The starting design is a 63-residue helical minibinder that rests its first two helices against an adenine methyltransferase from Aeromonas.

Target sequence: MSNNNNFIKNIHSSESNEWYTPVIFTEAARAVMGEIDLDPASSEEANEAVRAGKIFTIEDDGFTKEWFGRVWLNSPYGFFEGQRGVSCAGMWAKSLRDRFLSGEVEEALMLVNANVGDKWWMALMREFPVCLVNKRIAFRRPSASKKKSQPSKGNSVFYFGNNFEKFRQVFEDEYNLGIVVDYKNSKNK

Starting binder sequence: GLSEVQRNELEIYEQAGAKAEGPDGTERRRYLVEALEQEARLVPEMRDDPEFRAELRRLKAAR

Predicted structure:
Amino acid sequence: MSNNNNFIKNIHSSESNEWYTPVIFTEAARAVMGEIDLDPASSEEANEAVRAGKIFTIEDDGFTKEWFGRVWLNSPYGFFEGQRGVSCAGMWAKSLRDRFLSGEVEEALMLVNANVGDKWWMALMREFPVCLVNKRIAFRRPSASKKKSQPSKGNSVFYFGNNFEKFRQVFEDEYNLGIVVDYKNSKNK
Amino acid sequence: GLSEVQRNELEIYEQAGAKAEGPDGTERRRYLVEALEQEARLVPEMRDDPEFRAELRRLKAAR
């Protein structure tokens, strides 16, 4: 397996595929968590909306760093180079999950495509609450990009934390971003 | 004008604002005003849209 520097560079090497987190999602995340302490897959331009206290950029190799506090993650798109069938989003999602369960990360929100065909996405949905975004939203175009069209795939936001009702209240009720599903706990009804 | 996707986002803001009306919605309106102000700072097409500006004014006026 290639070292993580090659992995991070590969997922950020395509200037045509990276789009910035929409303001409505980062503001909803701030409403849930209060503040965002870390964005481990970020840039100075992306952080204008996220306003995380600490970021890791492509040069930092944030995947390999220690994380902490309340984390916002807009998972990079694409596939991990050199391993067929391994998505970048899946690798980041597993890392975030493991860091939350170990206590390294206190609380987190992760924006990813809602892709029921991905086993990792379905497995995560069975374990953690998720907001299924019921409308397409406008991702922000990087200032260096000349592309006018944005990704049109459906979105989901996973919550890792102990304040499910606040997550549901903000994402479903107050911001009307979609339907919040808590599959793990719905089986007890 | 706004793209279809941007118009959908504006609809989300408008629906959230409608749900935030009334005395129980004061904190929700505060968060929504902050979100709309950040949208305006970062996205010129939204900032300049008349319906977007009307919604922001409405939420600010609702106290």

All structures and binding changes described here are computational predictions, not observations.

On binder helix 1, Val5, Ile12 and Tyr13 cover a nonpolar patch formed by the target's Ile24, Ile137 and Ala138, while Gln15 and Lys19 hydrogen-bond to target Asn176. Helix 2 runs from the target's Glu174 and Tyr175, past Glu27, to Val23, Glu48 and Ala49. Each mutant is made from the best design so far, called the current lead, and compared with it.

## Mutant 1: L42F and M46Y

Binder Leu42, on helix 2, lies against the target's Val23, Glu48 and Ala49, while Met46, on helix 3, has no steady contact. Judged against the current lead, the L42F/M46Y mutant's predicted hold is looser. It cannot be placed reliably on the target, and neither swap can be singled out as the cause.

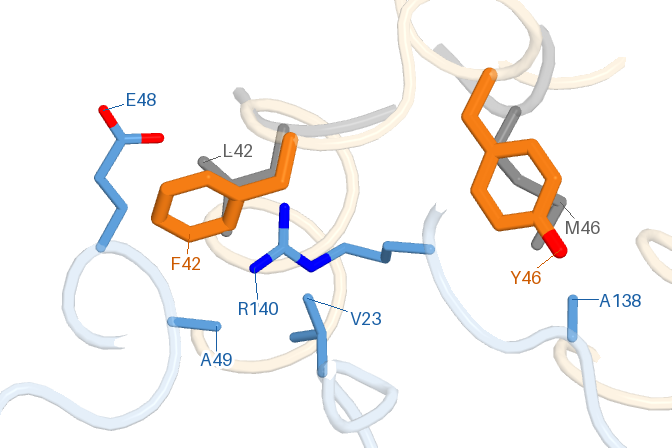
L42F and M46Y overlaid on the earlier pose, with old side chains gray, new ones orange, and target residues, including Val23, Glu48 and Ala49, blue. Here and below, any dashes link polar atoms that lie close in one sampled model; some don't hold up in repeat predictions, and the text doesn't count them.

## Mutant 2: N8Q

Binder Asn8, on helix 1, only grazes target Lys135 and Arg136. Once N8Q lengthens this amide by one carbon, the binder is predicted to bind more loosely. No dependable pose emerges, but the site may prefer the shorter reach.

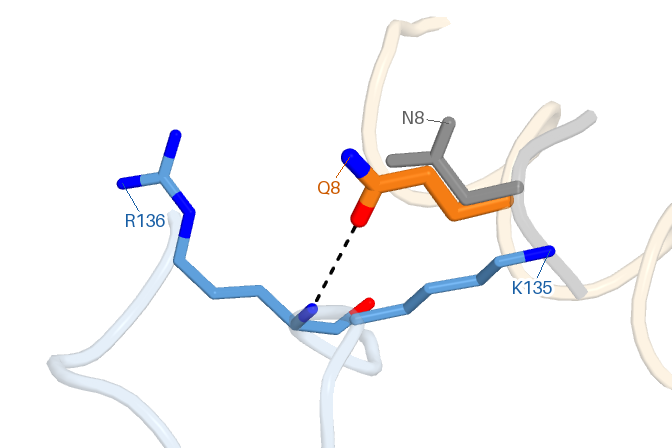
N8Q beside target Lys135 and Arg136.

## Mutant 3: E27D

The binder's own Glu27, on helix 2, brushes target Lys166. Consider E27D, which keeps the charge on a shorter side chain and is predicted to worsen binding. The mutant's placement is uncertain, and so faint a contact does not explain the loss.

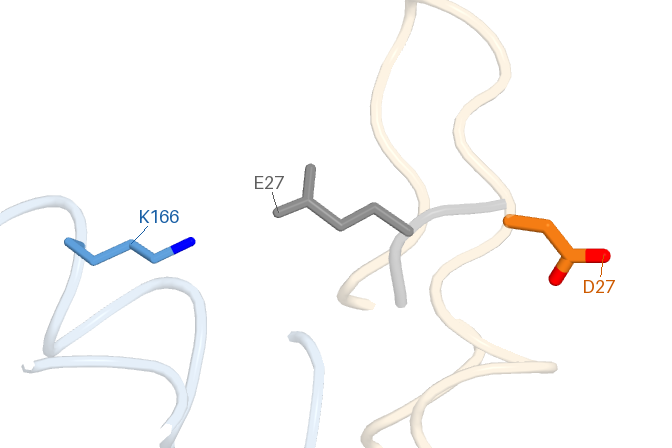
E27D overlaid on the earlier pose, near target Lys166.

## Mutant 4: K19E and E27A

K19E reverses the charge of binder Lys19, which hydrogen-bonds to target Asn176, and E27A removes the acid near target Lys166. Against the current lead, the computed hold is looser. There is no reliable pose. Glu19 might be repelled by the target's nearby Glu172 and Asp173, but either swap could be responsible.

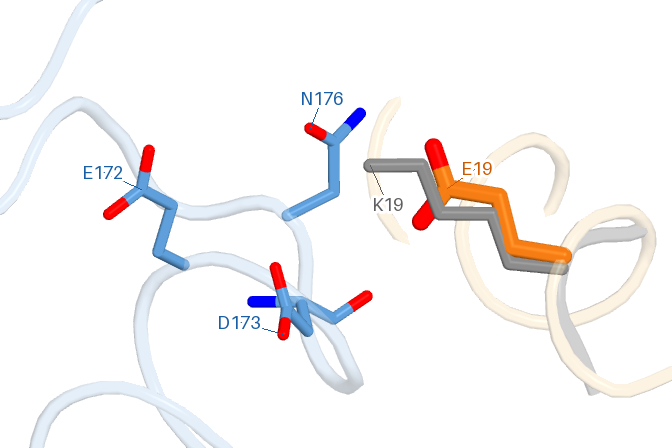
K19E overlaid on the earlier pose, with target Glu172, Asp173 and Asn176.

## Mutant 5: Y31R

Binder Tyr31, on helix 2, leans on target Ala31 and Tyr175. With Y31R in place, the binder is predicted to bind more tightly, and this mutant becomes the current lead.

Arg31 keeps the contact with Ala31 and lies along target Glu27, forming a salt bridge. A long, positive side chain probably suits this acidic spot better than a neutral ring. Helix 1 gains too: Val5 reaches target Gln150, Ile12 meets target Leu177, and Asn8 hydrogen-bonds to the backbone of target Arg136.

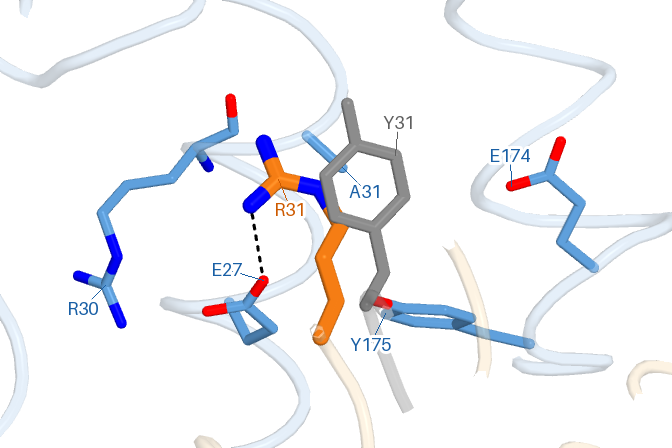
Y31R among target Glu27, Ala31 and Tyr175.

## Mutant 6: R28N

In the current lead, Arg28 of helix 2 rests against target Glu174. Consider R28N, which leaves predicted binding about the same and is not kept. Asn28 hydrogen-bonds to Glu174, while binder Gln6 loses target Ala138 and binder Ala16 loses target Tyr175. The new bond may roughly offset those losses.

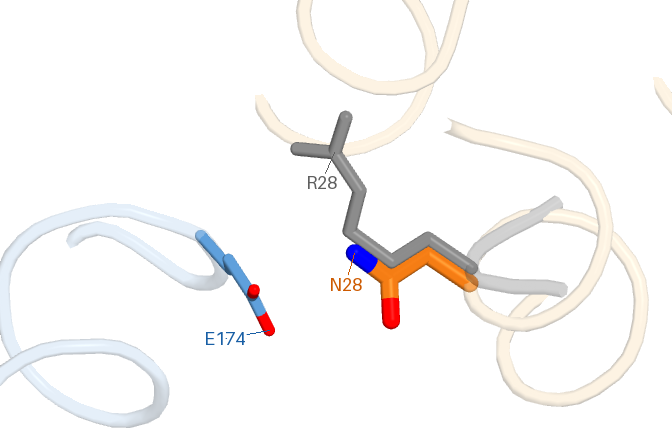
R28N next to target Glu174.

## Mutant 7: A16E

Binder Ala16, on helix 1, sets its methyl group against target Tyr175. Compared with the current lead, the A16E mutant's predicted hold is far looser. Its pose is unresolved, but glutamate likely crowds a snug spot and brings negative charge close to target Glu174.

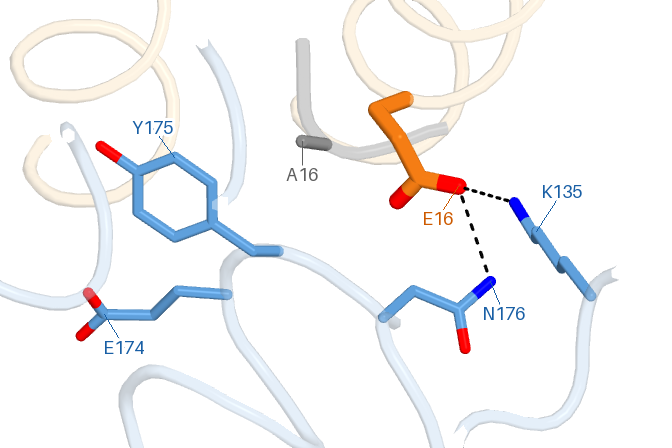
A16E with target Glu174, Tyr175 and Asn176.

## Mutant 8: E11M

Binder Glu11, on helix 1, forms a salt bridge with target Lys135 in the starting design but only skims it in the current lead. Once E11M is made, the binder is expected to bind more loosely.

Met11 lies against Lys135, and binder Glu9 and Glu39 gain contacts with target Pro22 and Val23. However, binder Val5 parts from target Arg136 and Gln150, and binder Gln6 from target Ala138. The new packing may not repay these losses or the missing charge attraction.

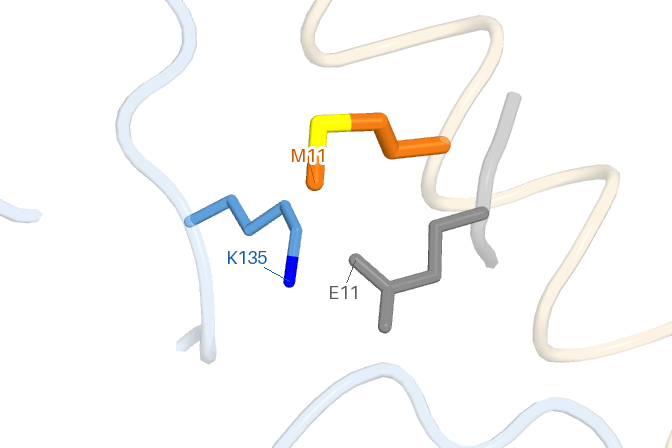
E11M beside target Lys135.

## Mutant 9: Q15Y

Binder Gln15, on helix 1, hydrogen-bonds to target Asn176. Consider Q15Y, which improves computed binding and joins Y31R in the current lead.

Tyr15 spreads across the target's Glu174, Tyr175 and Asn176 and hydrogen-bonds to the backbone of Asp173. Binder Lys19 gives up its own bond to that backbone and Gln6 loosens from target Ala138, while Arg28 gains a salt bridge with target Glu174. Tyrosine probably helps by offering a broad packing surface together with a polar tip.

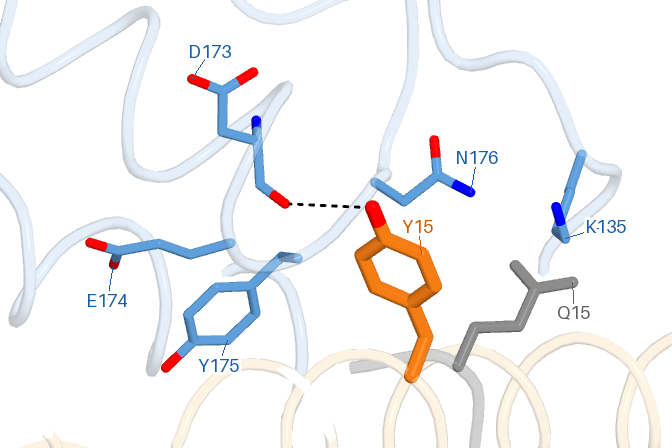
Q15Y with target Asp173, Glu174, Tyr175 and Asn176.

## Mutant 10: V5A and E9M

Early in helix 1, Val5 contacts target Arg136 and Ala138, while Glu9 scarcely reaches target Pro22 and Ala138. Judged against the current lead, the V5A/E9M mutant's predicted hold is firmer, and both swaps are carried forward.

Met9 settles onto the target's Pro22, Ile137 and Ala138, and Ala5 fits against Arg136, Ile137 and Ala138. Methionine plausibly suits this nonpolar patch better than a charged glutamate, and alanine may let the helix sit closer, but their shares cannot be separated.

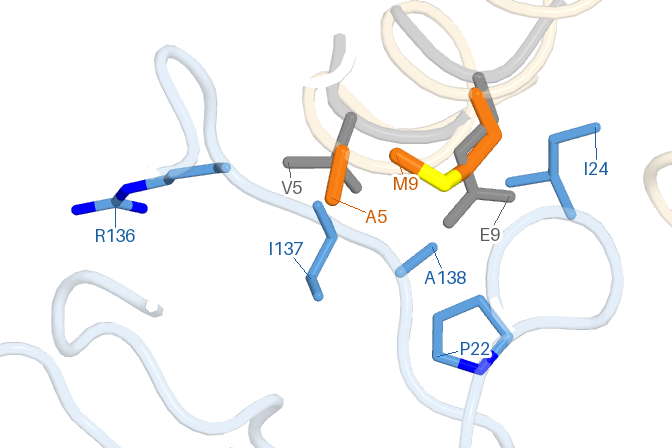
V5A and E9M with target Pro22, Arg136, Ile137 and Ala138.

## Mutant 11: R28Y

Binder Arg28 still lies against target Glu174. Once R28Y is introduced, the binder is predicted to bind far more loosely, with no trustworthy pose. Since neutral asparagine is tolerated here in an earlier lead, the rigid, bulky ring is a likelier cause than the lost charge.

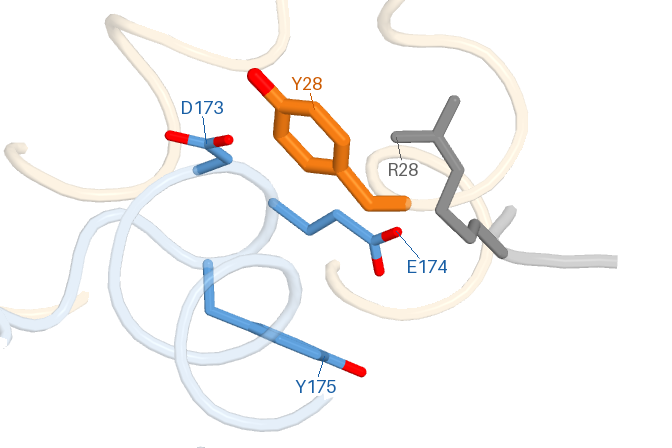
R28Y near target Asp173, Glu174 and Tyr175.

## Mutant 12: Q6V and I12M

On helix 1, Gln6 lightly touches target Ala138, and Ile12 sits among target Ile24, Lys135 and Leu177. Consider Q6V with I12M, a pair that greatly worsens predicted binding.

Val6 remains peripheral. Met12 keeps isoleucine's partners and adds target Phe25, and binder Tyr13 and Glu39 gain hydrogen bonds to the target backbone. Yet on helix 2, Arg31 loses its salt bridge, Arg28 leaves target Glu174, and Leu42 leaves target Glu48. The pair may shift the binder at that helix's expense.

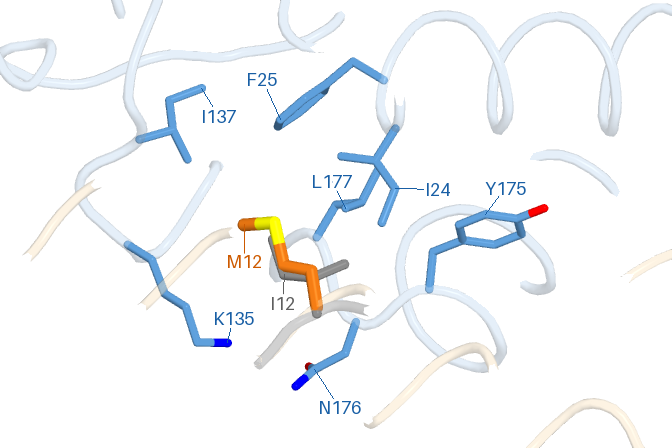
I12M among target Ile24, Phe25, Lys135 and Leu177.

## Mutant 13: Y13L and Q38F

Binder Tyr13 covers target Ile24. Gln38, on helix 2, contacts target Val23 and hydrogen-bonds to the backbone of target Glu48 and Ala49. Relative to the current lead, the Y13L/Q38F mutant's modelled hold is much looser.

Leu13 hardly reaches Ile24, and Phe38 keeps glutamine's neighbours but cannot make its hydrogen bonds. Binder Leu42 also loses Glu48 and Ala49, and Tyr15 loses target Glu174, although Glu11 regains its salt bridge. Lost coverage and lost polar bonds could both contribute.

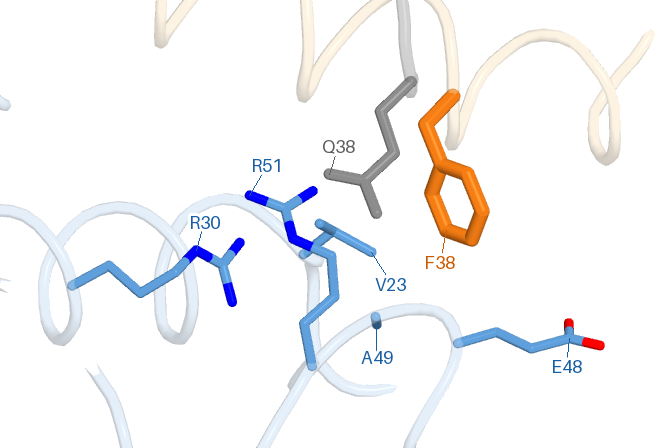
Q38F with target Val23, Glu48 and Ala49.

## Mutant 14: R57E

Binder Arg57, on helix 4, makes no lasting contact with the target. With its charge reversed by R57E, the binder is predicted to bind about as before, so the current lead stays. Glu57 has no steady partner either, which probably explains the tolerance.

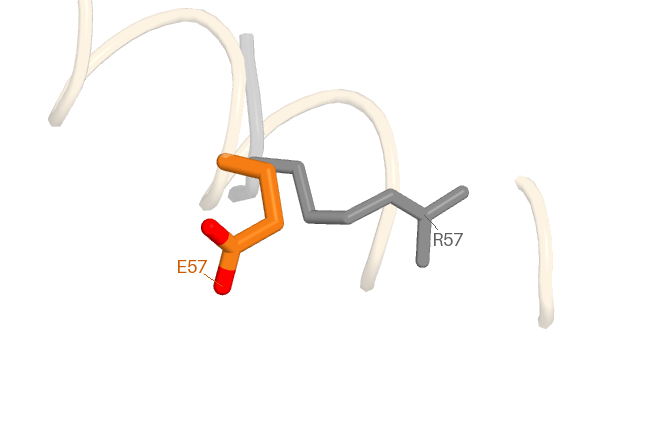
R57E, with no target residue near enough to draw.

## Mutant 15: Q6A and M9F

Binder Gln6 skims target Ala138, while Met9 rests on target Pro22, Ile137 and Ala138. Consider Q6A with M9F, which together sharply worsen computed binding.

Ala6 makes no steady contact, and Phe9 keeps Pro22 and Ile137 but loses Ala138. Binder Ala5 slips from target Arg136 and Ile137, and Tyr15 from target Tyr175, though Glu39 picks up target Pro22 and Val23. The stiff ring may prop helix 1 away, but Q6A cannot be excluded as a cause.

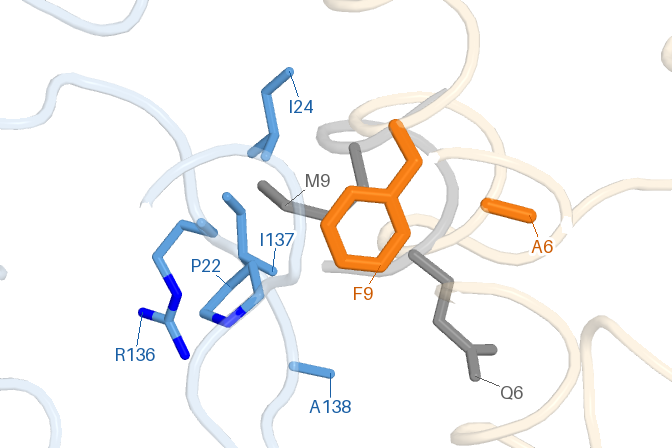
M9F and Q6A with target Pro22, Ile137 and Ala138.

## Mutant 16: N8Q and L42F

Binder Asn8 now contacts target Lys135 and hydrogen-bonds to the backbone of Arg136, while Leu42 meets target Glu48, Ala49 and Arg140. Judged against the current lead, the N8Q/L42F mutant's predicted hold is looser.

Gln8 preserves asparagine's contacts, and Phe42 trades Arg140 for target Val23. Binder Glu39 gains contacts around Val23, but Met9 loses target Ala138 and Ala35 loses target Glu27. The larger side chains may unsettle the fit, consistent with the earlier result for N8Q alone. The effect of L42F is never isolated.

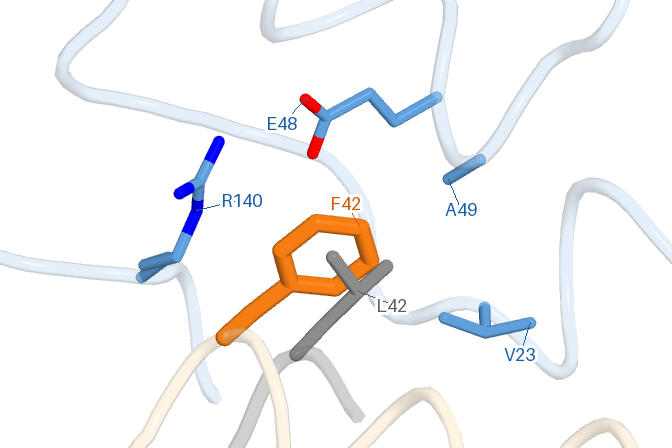
L42F with target Val23, Glu48, Ala49 and Arg140.

## Mutant 17: R31F

Binder Arg31 lies along target Glu27 and forms a salt bridge with it. Once R31F is made, the binder is predicted to bind far more loosely, and no clear placement emerges. Phenylalanine, like the original tyrosine, cannot form that bridge, which supports the idea that positive charge matters here.

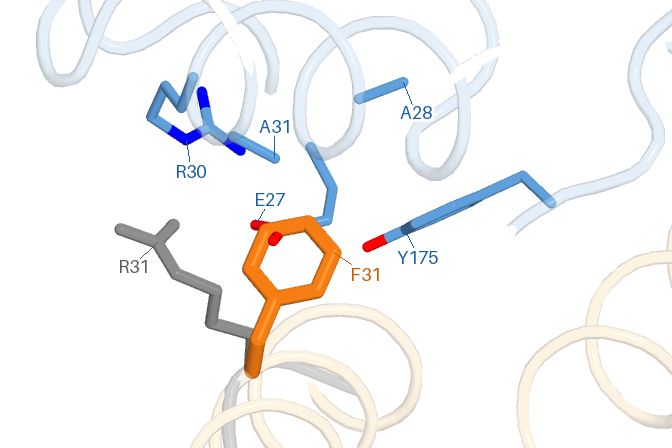
R31F overlaid on the earlier pose, with target Glu27, Ala31 and Tyr175.

## The final design and what the target wants

The best design is mutant 10, which carries V5A, E9M, Q15Y and Y31R. It is predicted to bind far better than the starting design, and its interface is modelled with confidence.

Final binder sequence: GLSEAQRNMLEIYEYAGAKAEGPDGTERRRRLVEALEQEARLVPEMRDDPEFRAELRRLKAAR

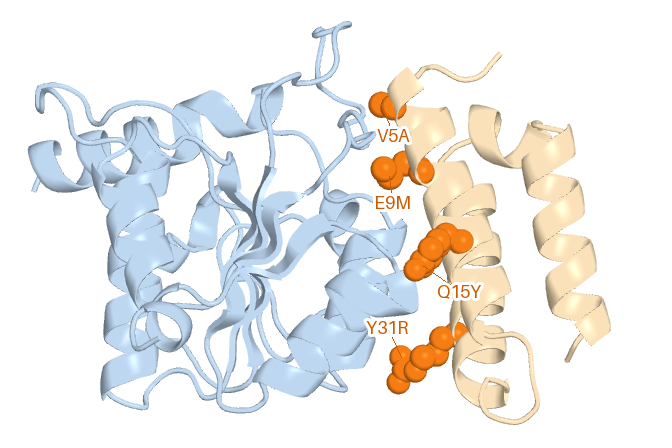
The whole final complex, with the target pale blue, the binder pale orange, and side chains that differ from the start as orange spheres.

On binder helix 1, the predictions favor small Ala5 paired with flexible, nonpolar Met9 over the target's Pro22, Ile137 and Ala138, and short Asn8 bonded to the backbone of target Arg136. Ile12 and Tyr13 cover target Ile24. Tyr15 supplies a ring and a hydroxyl for the target stretch from Asp173 to Asn176, and Ala16 stays small beside target Tyr175.

On helix 2, they favor positive Arg31 opposite target Glu27, and arginine or asparagine at position 28 beside target Glu174. Leu32 and Ala35 add packing, while hydrogen-bonding Gln38 and aliphatic Leu42 engage target Glu48 and Ala49.

The predictions disfavor glutamate at binder position 16, aromatic rings at 28 and 31, glutamine at 8, methionine at 11 and aspartate at 27. Phenylalanine at 9, 38 or 42, methionine at 12, leucine at 13 and glutamate at 19 are also suspect, though each is tested only alongside another swap. Extra packing appears to help only when both helices keep their main contacts.